# Fitting an antibody to a mixed surface on AlgR

How does an antibody cover greasy side chains when charged ones lie right beside them? Our site on AlgR, a two-component response regulator from Pseudomonas, mixes isoleucines and leucines with aspartates, arginines and exposed backbone. Burying the first kind is favorable, but the polar groups need partners to replace the water they lose.

The target sequence: MIYFIADHKYVTLRHEGGEVLLDEPLKALEDEFGDRFVRIHRNALVARERIERLQRTPLGHFQLFLRGLNGDALIVSRRHVAGVRKMMQQL

The starting antibody Fv: VH: EVQLVESGGGLVQPGGSLRLSCATSGFTFLLYTDSWVRQPPGKALEWLGFIRSRSKGGTTEYSASVKGRFSISRDNSQSILYLQMNTLRAEDSATYYCARKSEIFPTRDYWGQGTSVTVSS VL: DIVMTQSPSSLAVSAGEKVTMSCKSSQSVLDSEDKINLLAWYQQKPGQSPKLLIYWVAVRKSGVPDRFTGSGSGTDFTLTINGVQAEDLAVYYCKQDVDLITFGGGTKLELK

Backbone model:
Amino acid sequence: MIYFIADHKYVTLRHEGGEVLLDEPLKALEDEFGDRFVRIHRNALVARERIERLQRTPLGHFQLFLRGLNGDALIVSRRHVAGVRKMMQQL
Amino acid sequence: EVQLVESGGGLVQPGGSLRLSCATSGFTFLLYTDSWVRQPPGKALEWLGFIRSRSKGGTTEYSASVKGRFSISRDNSQSILYLQMNTLRAEDSATYYCARKSEIFPTRDYWGQGTSVTVSS
Amino acid sequence: DIVMTQSPSSLAVSAGEKVTMSCKSSQSVLDSEDKINLLAWYQQKPGQSPKLLIYWVAVRKSGVPDRFTGSGSGTDFTLTINGVQAEDLAVYYCKQDVDLITFGGGTKLELK
Repeated sequence: MIYFIADHKYVTLRHEGGEVLLDEPLKALEDEFGDRFVRIHRNALVARERIERLQRTPLGHFQLFLRGLNGDALIVSRRHVAGVRKMMQQL
Repeated sequence: EVQLVESGGGLVQPGGSLRLSCATSGFTFLLYTDSWVRQPPGKALEWLGFIRSRSKGGTTEYSASVKGRFSISRDNSQSILYLQMNTLRAEDSATYYCARKSEIFPTRDYWGQGTSVTVSS
Repeated sequence: DIVMTQSPSSLAVSAGEKVTMSCKSSQSVLDSEDKINLLAWYQQKPGQSPKLLIYWVAVRKSGVPDRFTGSGSGTDFTLTINGVQAEDLAVYYCKQDVDLITFGGGTKLELK
């Protein structure tokens, strides 16, 4: 499992074989998988084991790179930066 | 594989109407903003309008140049984006692109190859 | 609406030269939620669709060569190509997407 992304009523789960729609709300998935996933955006959870790096951009913003996404970066929203940085230090 | 493919362009008389389609494939999550952008031959890109993701209400916005004449819609599956163009003028002659941009992945910015629209008598 | 003004409209340089082009917005392009300037640069080669080069003013998309550098703040932004190559022949557009979407008029890069 790579990420969960919520859009309106549904959550998309990305795994190695593709993407699947789920009915569960993102908060319920966060509670169930909280030891394996980190919240990076109000609509996104990412698998901790899939994080390649957290990048600080030239102007001081943050984005993540995940294994298996071919260099696609994900935004780390401002309110979630501190939590993501703390999690990365404990790895 | 992710693709956007425009269709429905062609030759149309002034005052006529035309509906363009943009078929999207390889997408499953829906946090995208979808735009129509045109480019007259040898001229700059001009954004025409977008439709927001469903999480942002699925609402549309338009540039002043086409507001009231053009409308954007998306099918229930969000796999086809439409541009309805009414009251066409010679200055609407251009290549029309659809573009899809992710709200979560700043690098995910996808464009079709474009479809040509010619408005002449 | 936010007007995006690019200059120069065209320029011609020799391979290996440094190129600088300007993009100015009529208003702030700062997103209030994340405090990110939503300013991007696109490259459009002849006969092709536009391609994203740089987002958030200064972040290169994966695969974009290091010779491309975005910079700027406020309403003044710059794309620099340090050591232009033949494959860089294109029109370059800036774009804002904080308040609707607006492209600049483009800067056409020609090689001597």

The structures and binding effects here, however plausible, are predictions and have not been measured. Antibody residues are labelled VH or VL, and numbering runs sequentially along each chain. Each trial mutates the best design so far, which we call the parent.

## Trial 1: VL aspartate 34 to glutamate

This mutation in CDR-L1 is predicted to stabilize the complex. The aspartate lies against target Ser77 and hydrogen-bonds to the backbone of Arg78. Glutamate does both and also reaches target Ile75, so the extra methylene probably adds packing without sacrificing the bond. We carry it forward.

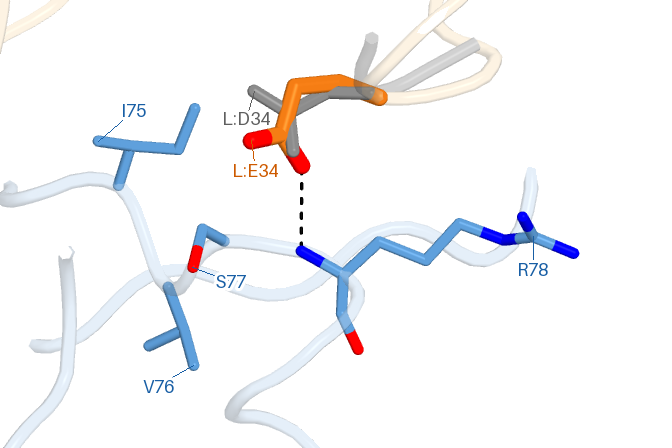
VL aspartate 34 to glutamate, with the old side chain gray, the new one orange, and target Ile75, Val76, Ser77 and Arg78 blue. The close-ups each come from a single predicted structure, whose polar contacts are dashed; the text counts only contacts that most of the models share.

## Trial 2: VL glutamate 33 to aspartate

Shortening the acid next door leaves the modelled interaction about the same. VL Glu33 pairs with target Arg42 in the starting model, but in this parent it only grazes target Arg78, as does the aspartate. The parent stays.

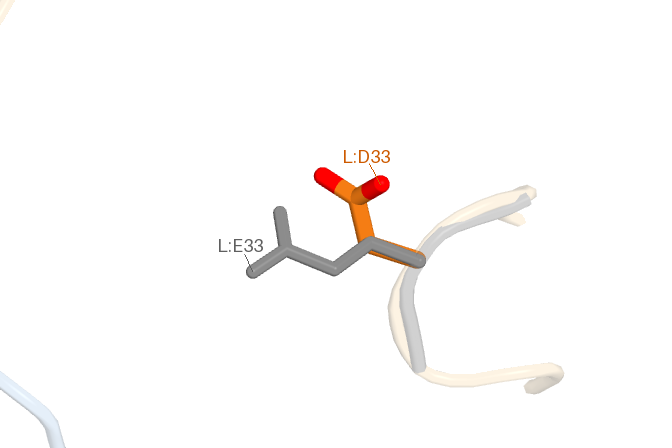
VL glutamate 33 to aspartate, with no target residue near enough to draw.

## Trial 3: VL tyrosine 55 to threonine

The predicted effect of this framework mutation is strongly negative. Tyrosine rests against target Gln63 and hydrogen-bonds to it, whereas threonine makes no lasting contact. It too has a hydroxyl, but apparently lacks the reach. CDR-H3 also loses contacts, including that of VH Ile104 with target Ile5.

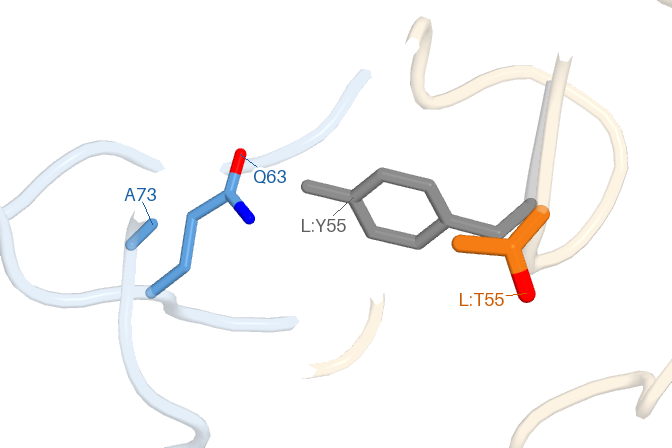
VL tyrosine 55 to threonine, with target Gln63 and Ala73.

## Trial 4: VH arginine 108 to asparagine

With this change in CDR-H3, the modelled interaction gets weaker. Arginine lies along target Asp72 and forms a salt bridge with it. The shorter, neutral asparagine hardly reaches that acid, and the lost charge pair is the likely cost. We keep arginine.

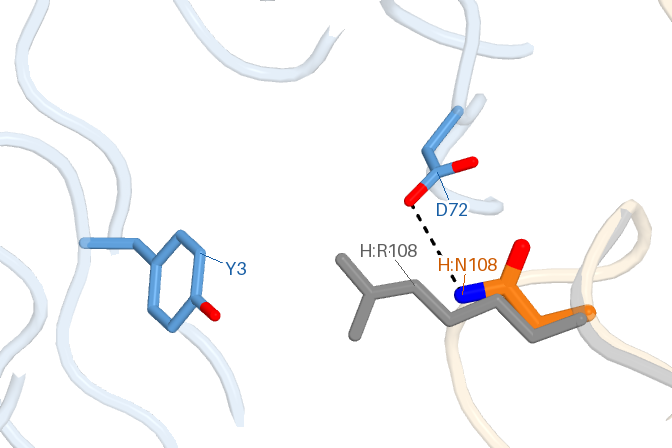
VH arginine 108 to asparagine, with target Tyr3 and Asp72.

## Trial 5: VH leucine 30 to glycine and VH glycine 58 to glutamate

Together these have a positive predicted effect. In CDR-H1, leucine only brushes target Asp7, and glycine brushes Ile5 and Asp7. VH position 58, in CDR-H2, has no steady partner before or after. The contacts don't explain the gain, and we can't credit either mutation alone. Both enter the parent.

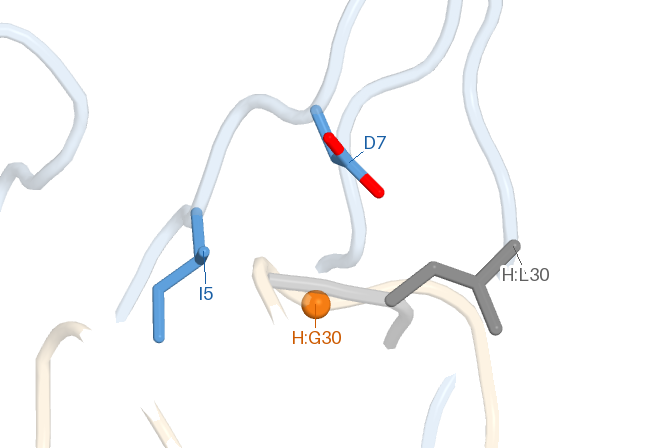
VH leucine 30 to glycine, with target Ile5 and Asp7.

## Trial 6: VH serine 53 to asparagine and VL glutamate 33 to arginine

The predicted effect of this pair is neutral. In CDR-H2, serine and asparagine both just skim target Asp7. VL Glu33, which in this parent forms a salt bridge with target Arg42, becomes a positive charge near Arg42 and Arg79. That sounds costly, but perhaps water screens these charges, or the other mutation compensates. Neither is kept.

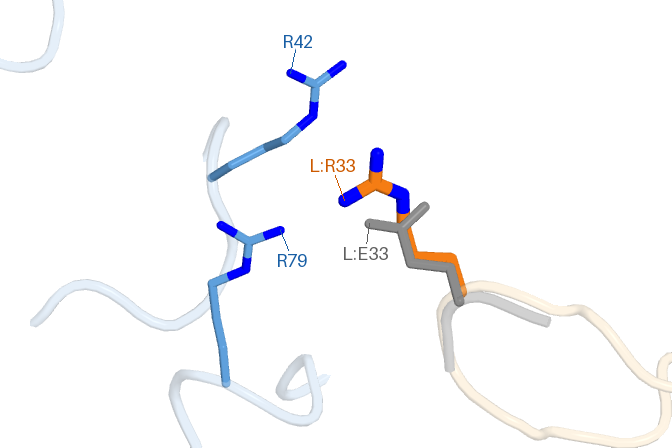
VL glutamate 33 to arginine, with target Arg42 and Arg79.

## Trial 7: VH phenylalanine 105 to arginine and VH proline 106 to leucine

These CDR-H3 mutations are predicted to destabilize the complex greatly. Phenylalanine sits against target Tyr3, Ile5, Asp72 and Leu74. Arginine gains a hydrogen bond to Tyr3 and a salt bridge to Asp72, but leaves Ile5 and Leu74 and approaches the positive target Arg14.

Leucine keeps proline's contact with target Leu74, adds Ala73 and Ile75, and forms a backbone hydrogen bond with Ala73. The new contacts may fail to repay the loss of aromatic packing, of proline's rigidity, or of both.

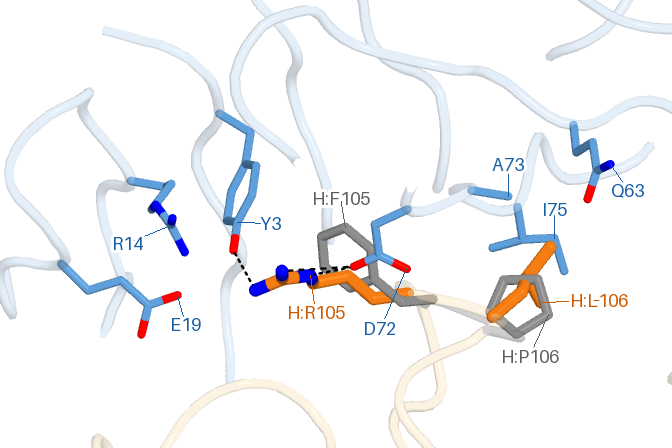
VH phenylalanine 105 to arginine and proline 106 to leucine, with target residues including Tyr3, Arg14, Asp72 and Ala73.

## Trial 8: VH threonine 28 to isoleucine and VH arginine 108 to glycine

Here the modelled interaction weakens. In CDR-H1, isoleucine leans on target Glu19 just as threonine does. In CDR-H3, glycine gives up the salt bridge with target Asp72. Trial 4 makes that loss the likelier cause, though this pair cannot settle it.

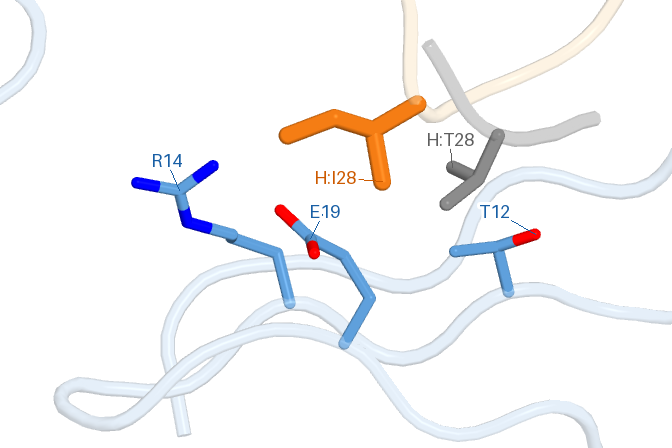
VH threonine 28 to isoleucine, with target Thr12, Arg14 and Glu19.

## Trial 9: VL leucine 30 to isoleucine

Swapping these isomers in CDR-L1 makes no appreciable predicted difference. Neither holds a contact with the target. VL Trp56 loses its packing against target His61, apparently at little cost, and the parent stays.

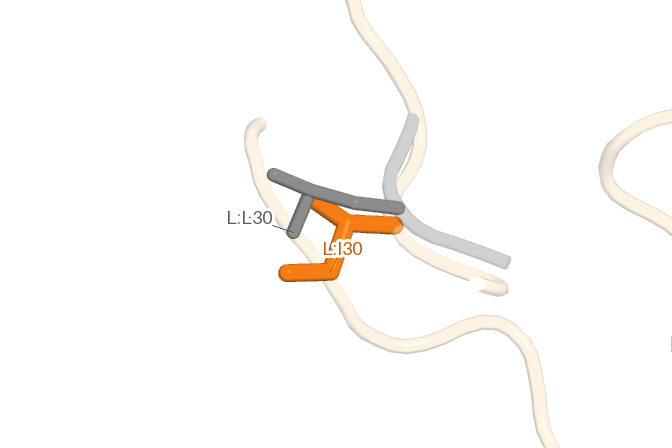
VL leucine 30 to isoleucine, with no target residue within drawing range.

## Trial 10: VH glycine 30 to lysine and VH arginine 108 to tyrosine

The predicted effect is large and negative. Lysine loses glycine's faint contact with target Ile5 and Asp7, and tyrosine offers nothing in place of the salt bridge to Asp72. The antibody shifts on the target, with VH Lys56 now pairing with target Asp7 while VH Leu31 leaves it. Either mutation could drive the shift.

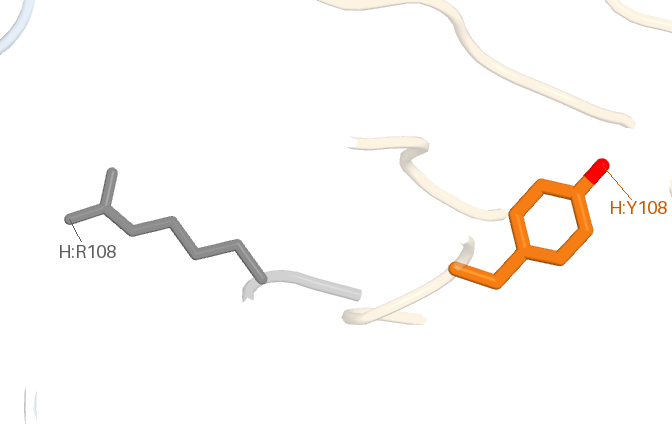
VH arginine 108 to tyrosine, with the old binder laid onto the new pose and no target residue close enough to draw.

## Trial 11: VH arginine 54 to threonine and VL alanine 58 to tyrosine

The modelled interaction gets much weaker. In CDR-H2, threonine keeps arginine's contact with target His8. In CDR-L2, alanine fits against target Pro58, whereas tyrosine meets Leu59, and the flanking VL Val57 and Val59 lose their hold on target Leu59 and Thr57. The bulky ring may pry this loop away, although its effect isn't isolated.

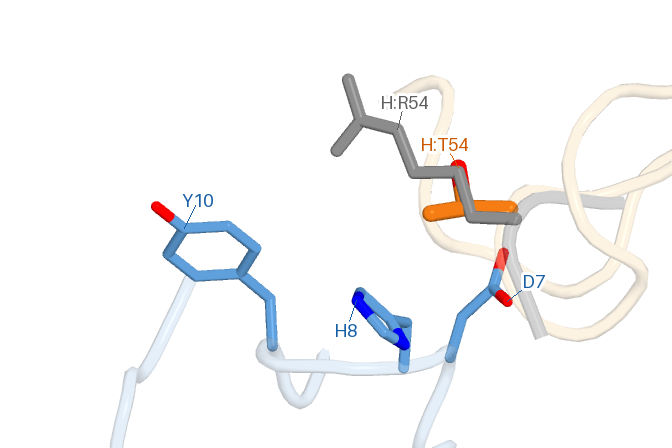
VH arginine 54 to threonine, with target Asp7, His8 and Tyr10.

## Trial 12: VH phenylalanine 29 to asparagine

Replacing this CDR-H1 ring is predicted to stabilize the complex. Phenylalanine touches target Leu21 and makes a backbone hydrogen bond to Thr12, while asparagine has no steady contact at all.

So we look to its neighbors. VH Leu31 trades target Asp7 and Asn43 for Thr12, and VH Arg54 leaves target His8 to form a salt bridge with Asp7. The benefit is plausibly indirect, with the smaller residue letting nearby loops settle differently. This becomes the parent.

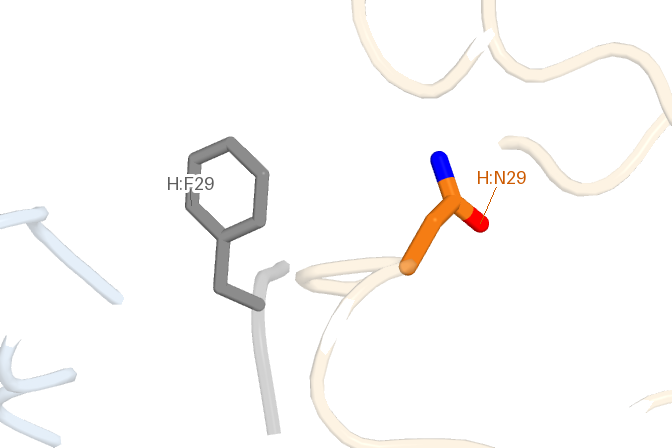
VH phenylalanine 29 to asparagine, with the old binder laid onto the new pose and no target residue near enough to show.

## Trial 13: VL lysine 35 to proline

Predicted stability is essentially unchanged by this CDR-L1 mutation. Both residues lie against target Arg78 and hydrogen-bond through their backbone to target His61. Neither contact seems to need the lysine's charge, but with no clear gain we keep the parent.

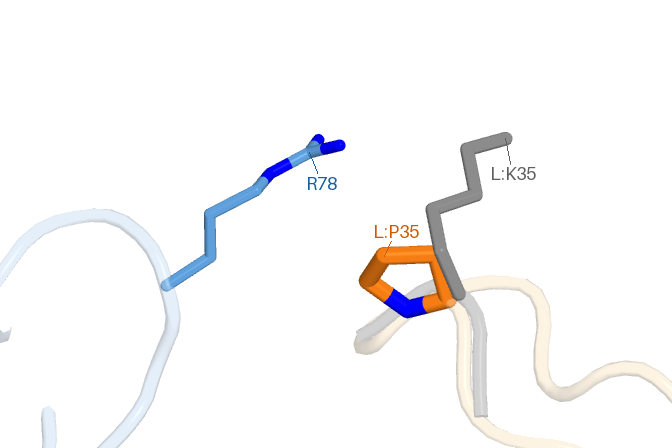
VL lysine 35 to proline, with target Arg78.

## Trial 14: VL tyrosine 55 to tryptophan

A larger ring at this framework position is predicted to destabilize the complex severely. Tryptophan still touches target Gln63 but loses tyrosine's hydrogen bond to it. Farther off, VH Ser55 loses its backbone bond with target Asp7. Taken with the threonine result, this suggests that the site needs a hydroxyl held at tyrosine's length.

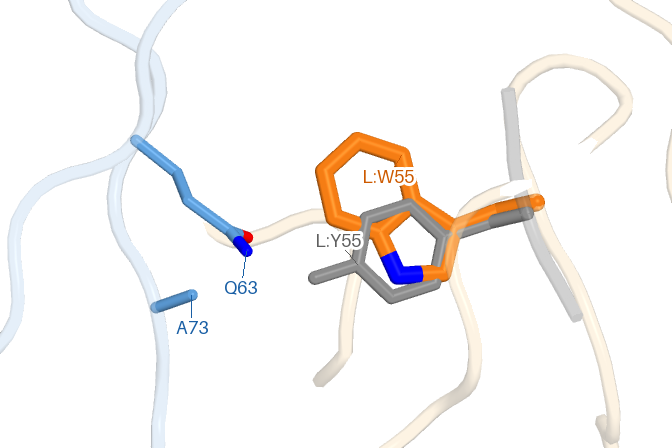
VL tyrosine 55 to tryptophan, with target Gln63 and Ala73.

## Trial 15: VH phenylalanine 105 to tyrosine

Adding a hydroxyl to this CDR-H3 ring has a negative predicted effect. The ring still meets target Ile5, Asp72 and Leu74, but its packing against Tyr3 gives way to a hydrogen bond. That bond may not repay the cost of taking a hydroxyl out of water into a largely nonpolar spot. The backbone bond between VH Ser55 and target Asp7 also disappears.

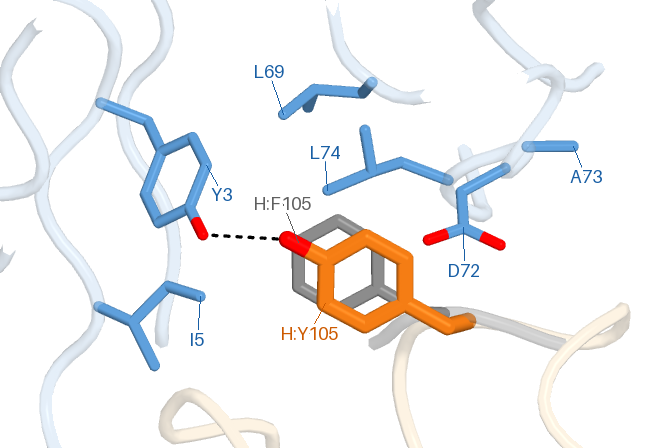
VH phenylalanine 105 to tyrosine, with target residues including Tyr3, Ile5, Asp72 and Leu74.

## Trial 16: VH arginine 108 to asparagine

On the current parent, this mutation again weakens the modelled interaction. Here arginine hydrogen-bonds to target Tyr3 as well as pairing with Asp72, and asparagine retains only a glancing contact with the acid. Arginine's partners seem to outweigh any repulsion from nearby target Arg14.

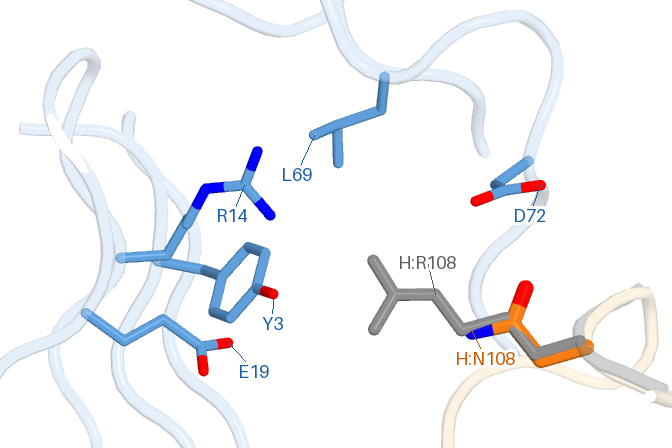
VH arginine 108 to asparagine, with target residues including Tyr3, Arg14 and Asp72.

## Trial 17: VH threonine 107 to leucine

This CDR-H3 mutation comes out roughly neutral in the prediction. Threonine touches target Ala73 and hydrogen-bonds to its backbone. Leucine drops the bond and lies against both Asp72 and Ala73, while VH Phe105 and Arg108 lose their packing with target Asp72. Gains and losses may cancel, and threonine stays.

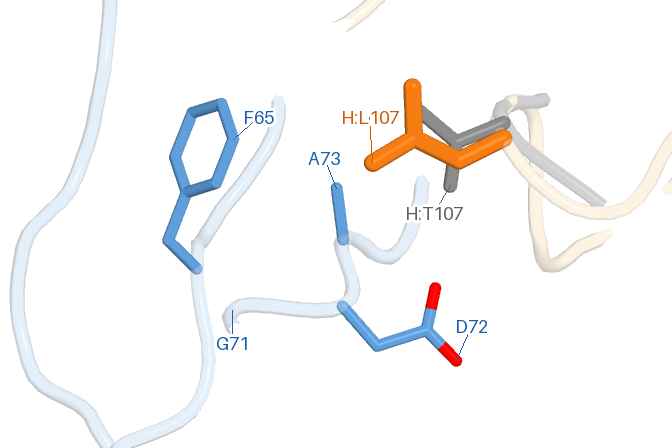
VH threonine 107 to leucine, with target Phe65, Gly71, Asp72 and Ala73.

## Trial 18: VL serine 62 to leucine

The modelled interaction holds steady with this change in CDR-L2. Serine scarcely reaches target Gly71, and leucine settles against it. A loop glycine probably offers too little nonpolar surface to reward the larger side chain, and we keep serine.

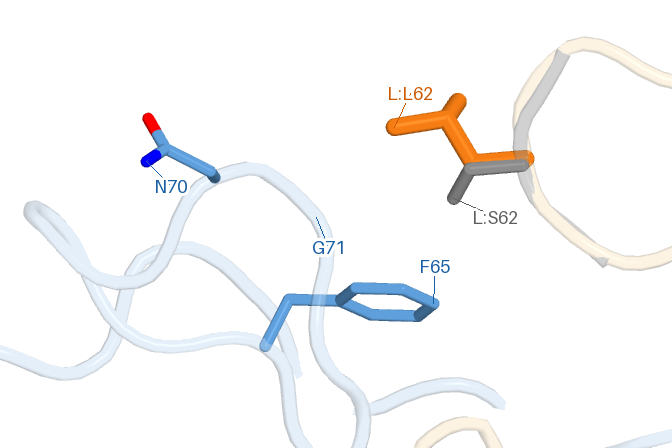
VL serine 62 to leucine, with target Phe65, Asn70 and Gly71.

## The resulting design

The best design is the one from trial 12. It carries VL aspartate 34 to glutamate, VH leucine 30 to glycine, VH glycine 58 to glutamate and VH phenylalanine 29 to asparagine. Its modelled interaction is far stronger than that of the starting design, and its interface is predicted with confidence.

Its sequence: VH: EVQLVESGGGLVQPGGSLRLSCATSGFTNGLYTDSWVRQPPGKALEWLGFIRSRSKGETTEYSASVKGRFSISRDNSQSILYLQMNTLRAEDSATYYCARKSEIFPTRDYWGQGTSVTVSS VL: DIVMTQSPSSLAVSAGEKVTMSCKSSQSVLDSEEKINLLAWYQQKPGQSPKLLIYWVAVRKSGVPDRFTGSGSGTDFTLTINGVQAEDLAVYYCKQDVDLITFGGGTKLELK

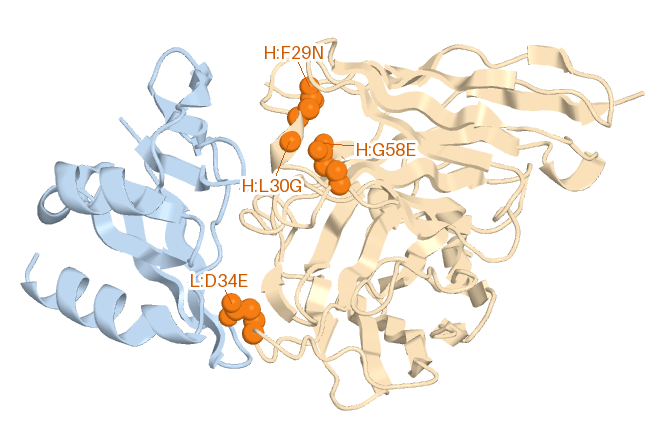
The whole final complex, with the target pale blue, the binder pale orange, and side chains that differ from the start as orange spheres.

## What this target wants

The predictions favor a nonpolar center supplied by CDR-H3. VH Ile104 and Phe105 cover target Ile5 and Leu74, and at VH position 105 even an added hydroxyl is disfavored. Beside that center they favor polar groups with enough reach: VH Arg108 for target Asp72, VL Tyr55 for target Gln63, and VL Glu34 for the target stretch from Ile75 to Arg78.

In CDR-H1 they favor asparagine over phenylalanine at VH position 29, which comes with a salt bridge from VH Arg54 to target Asp7. VH Gly30 and Glu58 are supported only as a pair. VL positions 30, 33, 35 and 62 and VH positions 53 and 107 tolerate the substitutions tried.

The predictions argue against removing VH Arg108, making VH Phe105 more polar, or giving up the hydrogen bond of VL Tyr55. Less certainly, they also argue against bulk at VL position 58, where a small alanine sits against the target's loop.